Scientist: The binder covers a mostly helical surface of the toxin Doc, where aromatic side chains lie among charged ones.

The target sequence is MDLHIDIRWLLDRQEELLGKDLGVRDYSGLVAAVARHRVNTPQLDMGTPDAYWRAAALLEQLVLLRPLPARNAYFAYGVAVAYIRASGEEIDDSFELWRDLITDIRALRLTVYDIADRMRSWSSNG

The starting minibinder, 63 residues long, is QSREERRELREERRKILEDLLDKMMKYLRERRRKHGPTPETREMYRKVQDLFDELMDEEEEEQ

Co-folded model of the target and the binder:
């Protein structure tokens, strides 16, 4: 399922996850996340990006740009999970997995493709 | 206590708190599914967010 979201969708998720009191410190971070997730980045072996790639784009931008005054990691995590599930896919939401992932994103160790690959790997049986 | 023992205790504490966080998030998800959002769960969501940030910031500091 190829779900494209907008800033309204992100603001709705903020309200669901964090309530109404926190607000937005920098809307440009939300704009960047929306823009990044909508990009079609063709690869010969993938075609259009899947739900995990698009969630990775959202997660990356929200983690790095921190559009909220506080709770940005929690927000980015909740948005990514909500996006994947709204796309009809499953995702492991265990804190340890997302902590390790977000820590690596903050350290600039991962591309959006690496982030997506890691999320996909959590649902495979080894 | 030696430095190694303090590190081991800190790691054990972190694992316990991560398990607690996972259980709290699962409980709140289940409760929201059954009853919808309620004022009583608002405080629990705040505590979950605080613990999430604390554990996320602890990991960041160790980097």
């Amino acid at each position: 399922m190829d779900l494209h979201i907008d800033i309204r969708w992100l603001l709705d998720r903020q309200e669901e996850l964090l309530g109404k009191d926190l607000g937005v410190r920098d809307y440009s971070g939300l704009v960047a996340a929306v823009a990044r997730h909508r990009v079609n980045t063709p690869q010969l072996d993938m075609g259009t990006p899947d739900a995990y790639w698009r969630a990775a784009a959202l997660l990356e931008q929200l983690v790095l740009l921190r559009p909220l005054p506080a709770r940005n990691a929690y927000f980015a995590y909740g948005v990514a999970v909500a996006y994947i599930r709204a796309s009809g896919e499953e995702i492991d939401d265990s804190f340890e997995l997302w902590r390790d992932l977000i820590t690596d994103i903050r350290a600039l160790r991962l591309t959006v493709y690496d982030i997506a690959d890691r999320m996909r790997s959590w649902s495979s049986n080894g | 206590q030696s430095r190694e023992e303090r590190r081991e205790l800190r790691e054990e504490r972190r694992k316990i708190l991560e398990d607690l966080l996972d259980k709290m998030m699962k409980y709140l998800r289940e409760r929201r599914r059954k009853h919808g959002p309620t004022p009583e769960t608002r405080e629990m969501y705040r505590k979950v967010q605080d613990l999430f940030d604390e554990l996320m910031d602890e990991e960041e500091e160790e980097q």

How do they meet?

Colleague: Binder helix 1 runs past target Y77 and F95, while helix 2 reaches from target L17 and R71 to R106. Every structure and change in binding here is a computational prediction, with no measurement behind it.

Scientist: Each design modifies the best so far, the incumbent. Take E18D/D50A. In helix 1, E18 touches target F95 and pairs with R99 near E96; in helix 2, D50 pairs with target R71. What happens?

Colleague: Predicted affinity decreases, and no reliable bound structure emerges. Shortening one acid and removing the other may weaken their salt bridges.

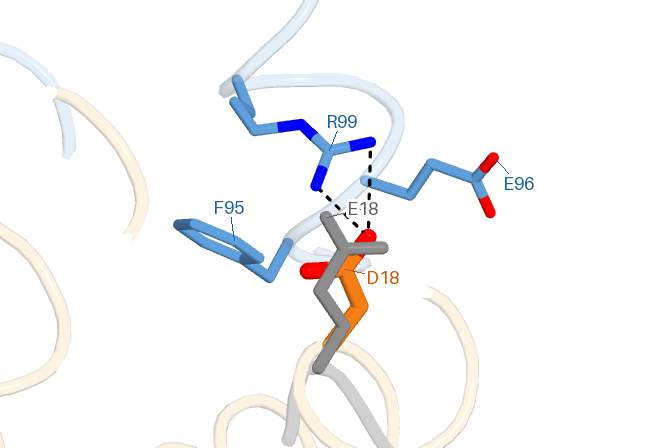
E18D beside target F95, E96 and R99, with the old side chain gray, the new one orange and target residues blue. Throughout, dashed lines are the polar contacts of just the one model drawn; only those that persist from model to model count as bonds in the text.

Scientist: What about M25R/F52R? M25 rests on target Y77, and F52 sits against target A73, Y74, Y77 and F95.

Colleague: Predicted binding is greatly reduced, leaving the binder's placement uncertain. This aromatic patch probably cannot repay the cost of taking charged arginines out of water.

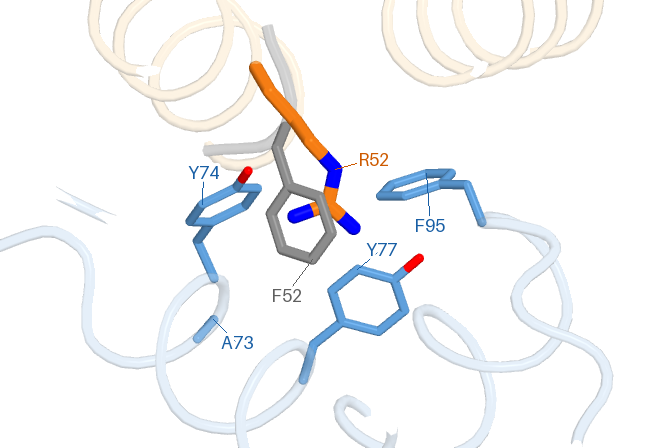
F52R laid onto the earlier pose, with target A73, Y74, Y77 and F95.

Scientist: And R14D/R46D/D53W? R14 lies near the similarly charged target R99, R46 grazes target R71, and D53 forms a salt bridge with that arginine.

Colleague: Predicted affinity decreases. The new contacts are unclear, but losing the bridge may outweigh any relief from charge repulsion.

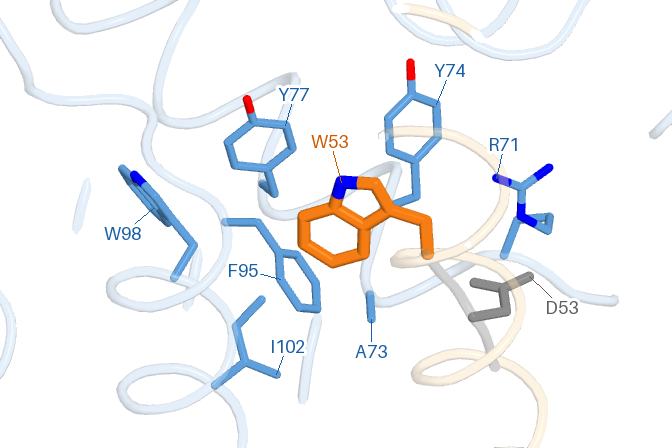
D53W with target residues including R71, A73 and Y74.

Scientist: R14P/F52Y/D53E changes that same R14, the phenylalanine on the aromatic patch and the acid paired with target R71. How does it fare?

Colleague: Predicted affinity decreases sharply, with no dependable pose. Proline could disrupt helix 1, or tyrosine's hydroxyl could be buried without a partner, but no replacement can be blamed individually.

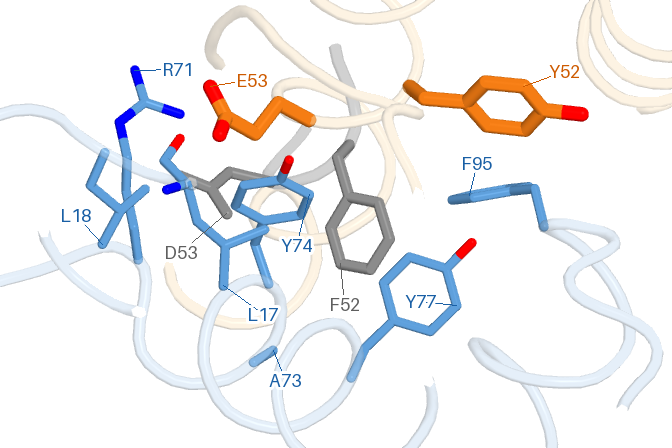
F52Y/D53E with target residues including R71, Y74, Y77 and F95.

Scientist: What of R14I/R32M/M56F? R14 neighbors target R99, R32 brushes target E16, and M56 nestles against target F95, R99 and I102.

Colleague: There is a large decrease in predicted affinity, and the complex is unresolved. A rigid ring may fit poorly where flexible methionine lies.

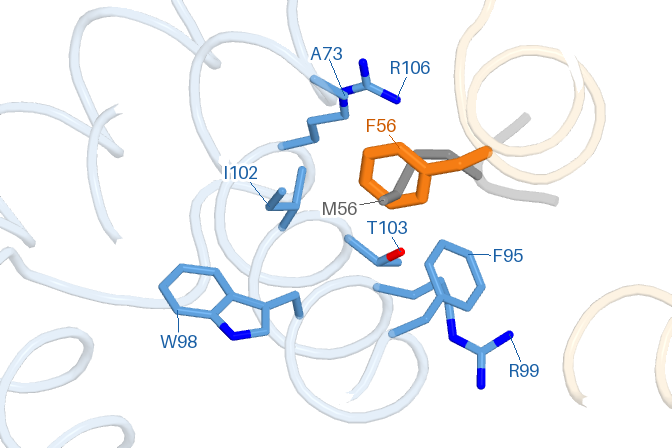
M56F with target residues including F95, R99 and I102.

Scientist: Consider D22T/M25S/Q49H. D22 touches target F95 and hydrogen-bonds to its backbone, and M25 meets target Y77. Q49 lies against target L18, R71 and Y74, with hydrogen bonds to R71 and the L17 backbone.

Colleague: Predicted binding is strongly reduced. No trustworthy arrangement appears, though lost methionine packing and disturbed hydrogen bonds are plausible causes.

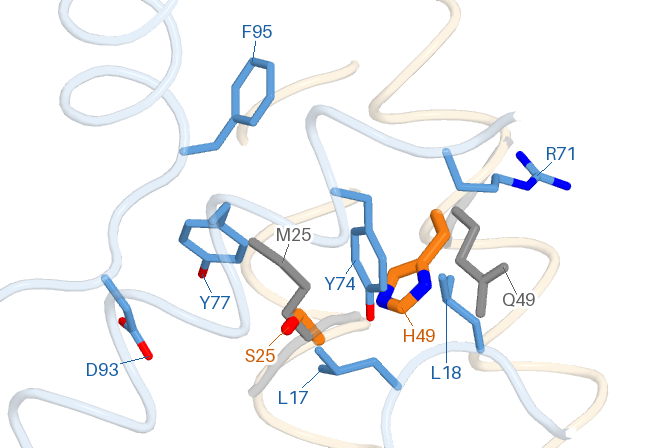
Q49H/M25S laid onto the earlier pose, near target L17, R71, Y74 and Y77.

Scientist: And D22N/Y45G? D22 has that bond to the target F95 backbone, while Y45, in helix 2, only skims target Y74.

Colleague: Predicted affinity increases greatly, and this becomes the incumbent. N22 keeps the backbone bond and adds a hydrogen bond to target E96. G45 makes no lasting contact, but binder V48 now settles on target Y74. A neutral amide probably suits the acidic neighbor better, and removing the tyrosine may let helix 2 approach. Either replacement could carry the gain.

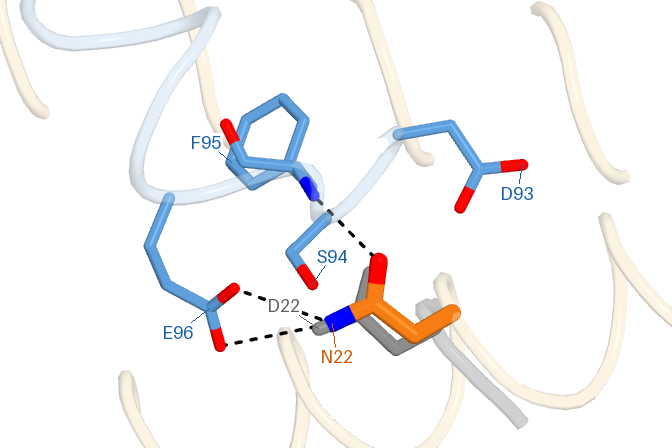
D22N beside target D93, S94, F95 and E96.

Scientist: From there, what does R46E/D50F do? R46 is at the fringe of target R71, and D50 forms a salt bridge with it.

Colleague: Predicted binding is reduced. E46 has no stable partner, F50 hardly reaches target R71, and binder Q49 loses its hydrogen bonding to that arginine. Together with the D50A design, this suggests an acid is useful at 50.

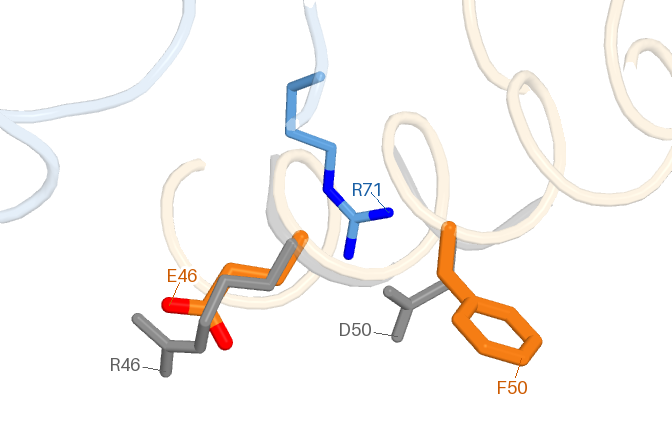
D50F/R46E beside target R71.

Scientist: How about L28F/Q49S/D53E? L28, in helix 1, lightly touches target Y74. Q49 contacts target L17, L18, R71 and Y74, and D53 pairs with R71.

Colleague: Predicted binding is improved, so these replacements join the incumbent. F28 only grazes target E16, L17 and Y74. S49 hydrogen-bonds to target R71 and rests on Y74, while E53 lies along R71 and hydrogen-bonds to the target backbone at A73 and Y74. Glutamate's extra reach may explain the gain, though it is not isolated. Meanwhile, binder R32 loses a hydrogen bond to the target E16 backbone, and binder E59 a salt bridge with target R99.

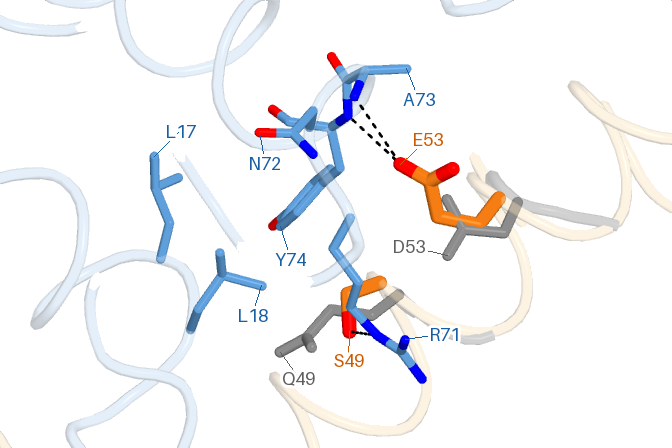
Q49S/D53E with target residues including R71, A73 and Y74.

Scientist: What happens with M25I/H35Y? M25 now touches target Y77 and F95; H35, further along helix 1, has no consistent contact.

Colleague: Predicted binding is essentially unchanged, so the incumbent stays. I25 retains target Y77, and Y35 remains unengaged. Another medium-sized hydrophobic residue seems tolerable at 25.

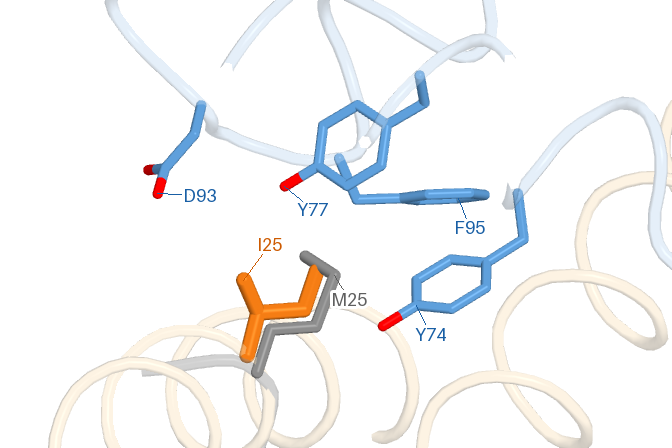
M25I beside target Y74, Y77, D93 and F95.

Scientist: And E18D/E53D? E18 still meets target F95 and R99, and E53 bonds to the target backbone at A73 and Y74.

Colleague: Predicted affinity decreases. D18 keeps its contacts and also presses against the like-charged target E96. D53 bonds to the target R71 backbone instead of A73 and Y74. That points to length mattering at 53, although D18 may contribute.

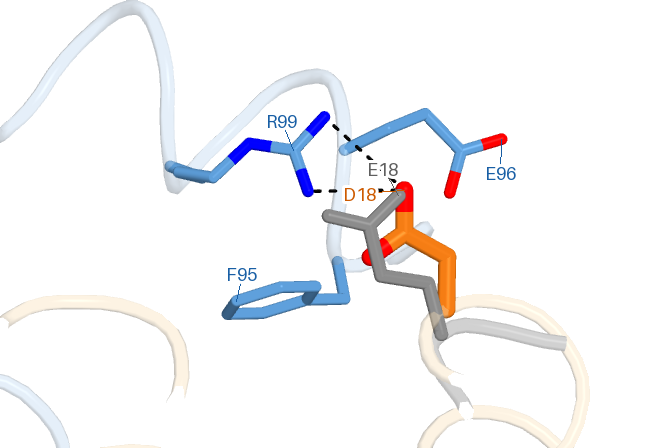
E18D beside target F95, E96 and R99.

Scientist: E18N/M25F/R32K lies wholly in helix 1, where E18 pairs with target R99, M25 covers target Y77 and F95, and R32 leans on target E16. The result?

Colleague: A steep decrease in predicted affinity, without a credible pose. Asparagine cannot form the salt bridge, and phenylalanine may crowd the target's rings.

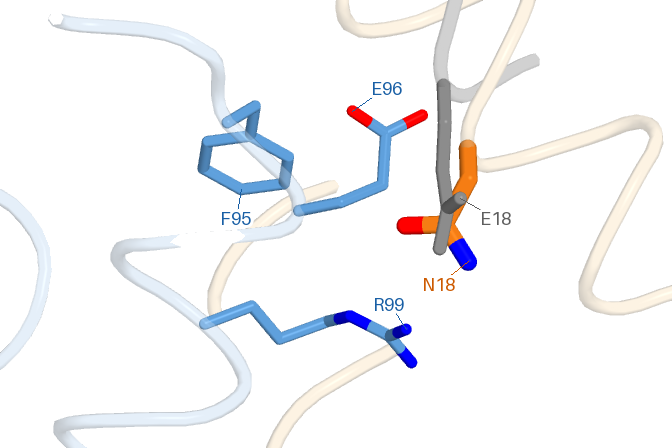
E18N beside target F95, E96 and R99.

Scientist: What about S49Y/E59R? S49 contacts target R71 and Y74. E59, late in helix 2, touches target R99 and T103 near the acidic D100.

Colleague: Predicted binding is greatly reduced. Y49 lies against target L18, R71 and Y74 but lacks serine's hydrogen bond. R59 pairs with target D100 yet sits beside the positive R99. The lost bond and new repulsion may outweigh the gains, which include binder R32 bonding to the target E16 backbone again.

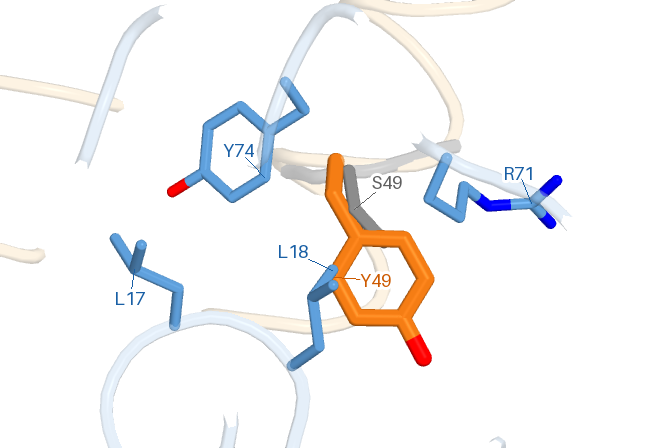
S49Y beside target L17, L18, R71 and Y74.

Scientist: Take F52W/M56S. F52 occupies the aromatic patch, and M56 spans target F95, R99 and I102.

Colleague: Predicted affinity decreases markedly. W52 keeps the patch and reaches target I102, but S56 scarcely meets target F95 and R99. Binder E53 loses its bond to target A73, and binder E59 leaves target T103, although binder R46 gains a salt bridge with target D21. The larger ring probably cannot make up for methionine's packing, and may itself shift the helix.

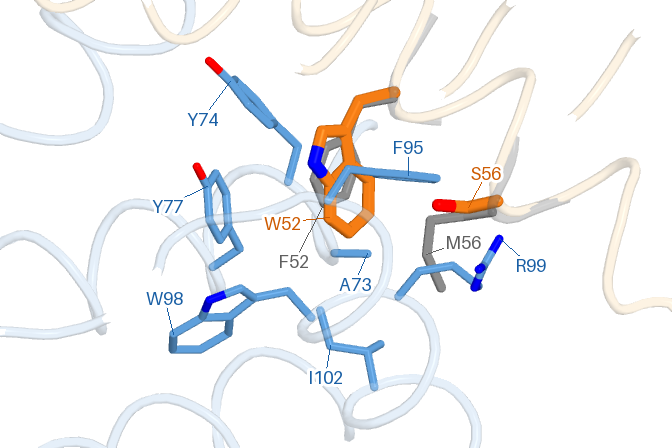
F52W/M56S with target residues including Y77, F95, R99 and I102.

Scientist: And K26M/R32H/M56W? K26, in helix 1, has no regular partner, R32 touches target E16, and M56 lies across target F95, R99 and I102.

Colleague: Predicted binding is much reduced, and the new contacts cannot be assigned. As with phenylalanine, a ring at 56 may be too bulky.

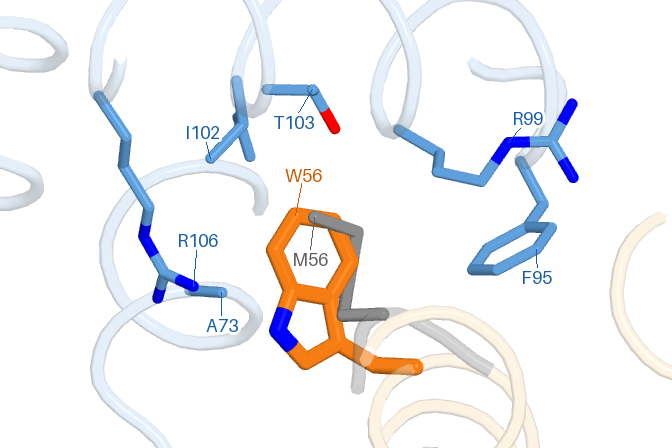
M56W with target residues including F95, R99 and I102.

Scientist: How does L21M/S49W/E53I fare? L21, in helix 1, rests on target F95, S49 bonds to target R71, and E53 to the target backbone.

Colleague: Predicted affinity decreases greatly, with no convincing placement. Isoleucine's side chain cannot make glutamate's hydrogen bonds, and tryptophan may overfill serine's space.

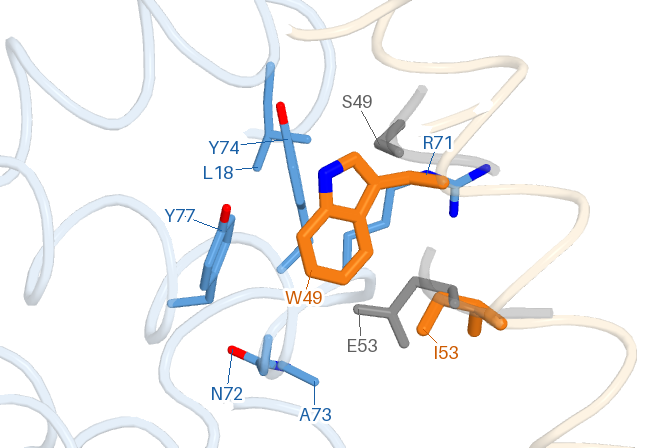
S49W/E53I laid onto the earlier pose, near target R71, A73 and Y74.

Scientist: What of R32N/V48W/S49Y? R32 meets target E16, V48 and S49 both touch target Y74, and S49 bonds to target R71.

Colleague: Again predicted binding is heavily reduced, and the geometry is uncertain. Adjacent large rings might hold helix 2 away from target Y74.

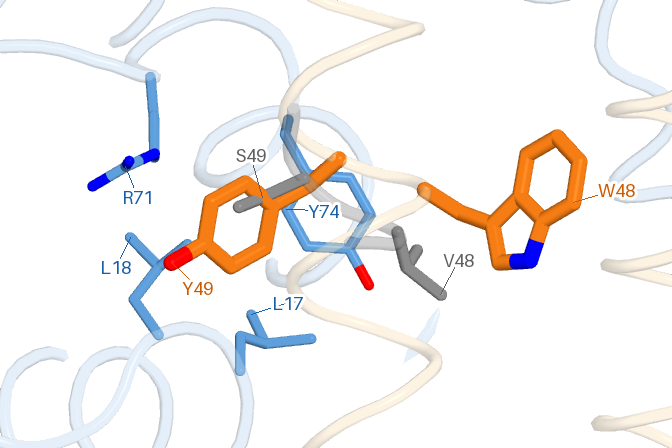
S49Y/V48W beside target L17, L18, R71 and Y74.

Scientist: And R32L/L55A/M56L? R32 contacts target E16, L55 and M56 share target F95, and M56 also reaches target R99 and I102.

Colleague: The decrease in predicted affinity is large. L32 disengages, while A55 still touches target F95. L56 meets target R99, I102 and R106 but loses F95. Binder F52 gains target I102, binder D57 pairs with target R106, and binder E59 leaves target T103. Thinner packing around target F95 may be the main cost.

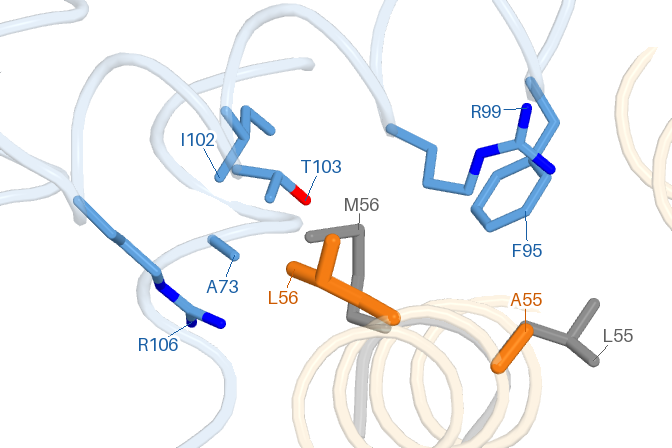
M56L/L55A with target residues including F95, R99, I102 and R106.

Scientist: Which design is best overall?

Colleague: The incumbent carrying D22N/L28F/Y45G/Q49S/D53E. Its predicted binding is greatly improved over the start, and its interface is modelled with confidence.

Its sequence is QSREERRELREERRKILEDLLNKMMKYFRERRRKHGPTPETREMGRKVSDLFEELMDEEEEEQ

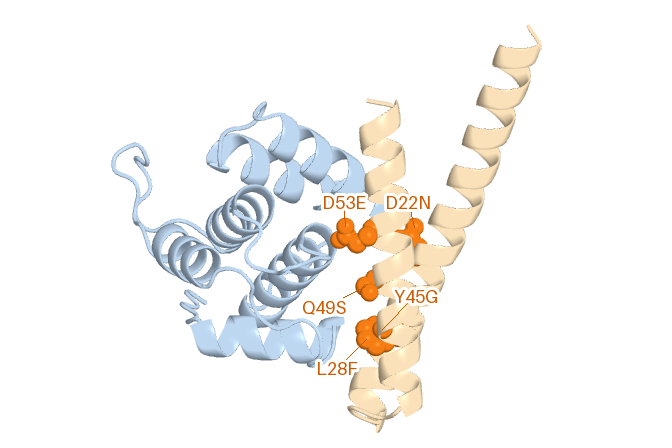
The final complex, with the target pale blue, the binder pale orange and side chains that differ from the start as orange spheres.

Scientist: So what does this target want from a binder?

Colleague: The predictions favor a closely fitted hydrophobic center, with binder L21, M25, V48, F52, L55 and M56 covering target Y74, Y77, F95 and I102. They prefer phenylalanine at 52 and methionine at 56, and tolerate isoleucine at 25. Around that center, they favor an amide at binder 22 together with glycine at 45, a small polar residue at 49, and glutamate at 53 to reach the target backbone. Binder acids at 18, 50 and 60 pair with target R99, R71 and R106 respectively, and binder R29 with target D93.

Because the replacements come in groups, these preferences are inferences. On that footing, the predictions argue against putting charge in the center, removing the acids that face target R71, shrinking or branching binder M56, and adding bulky rings at binder 48, 49 or 56.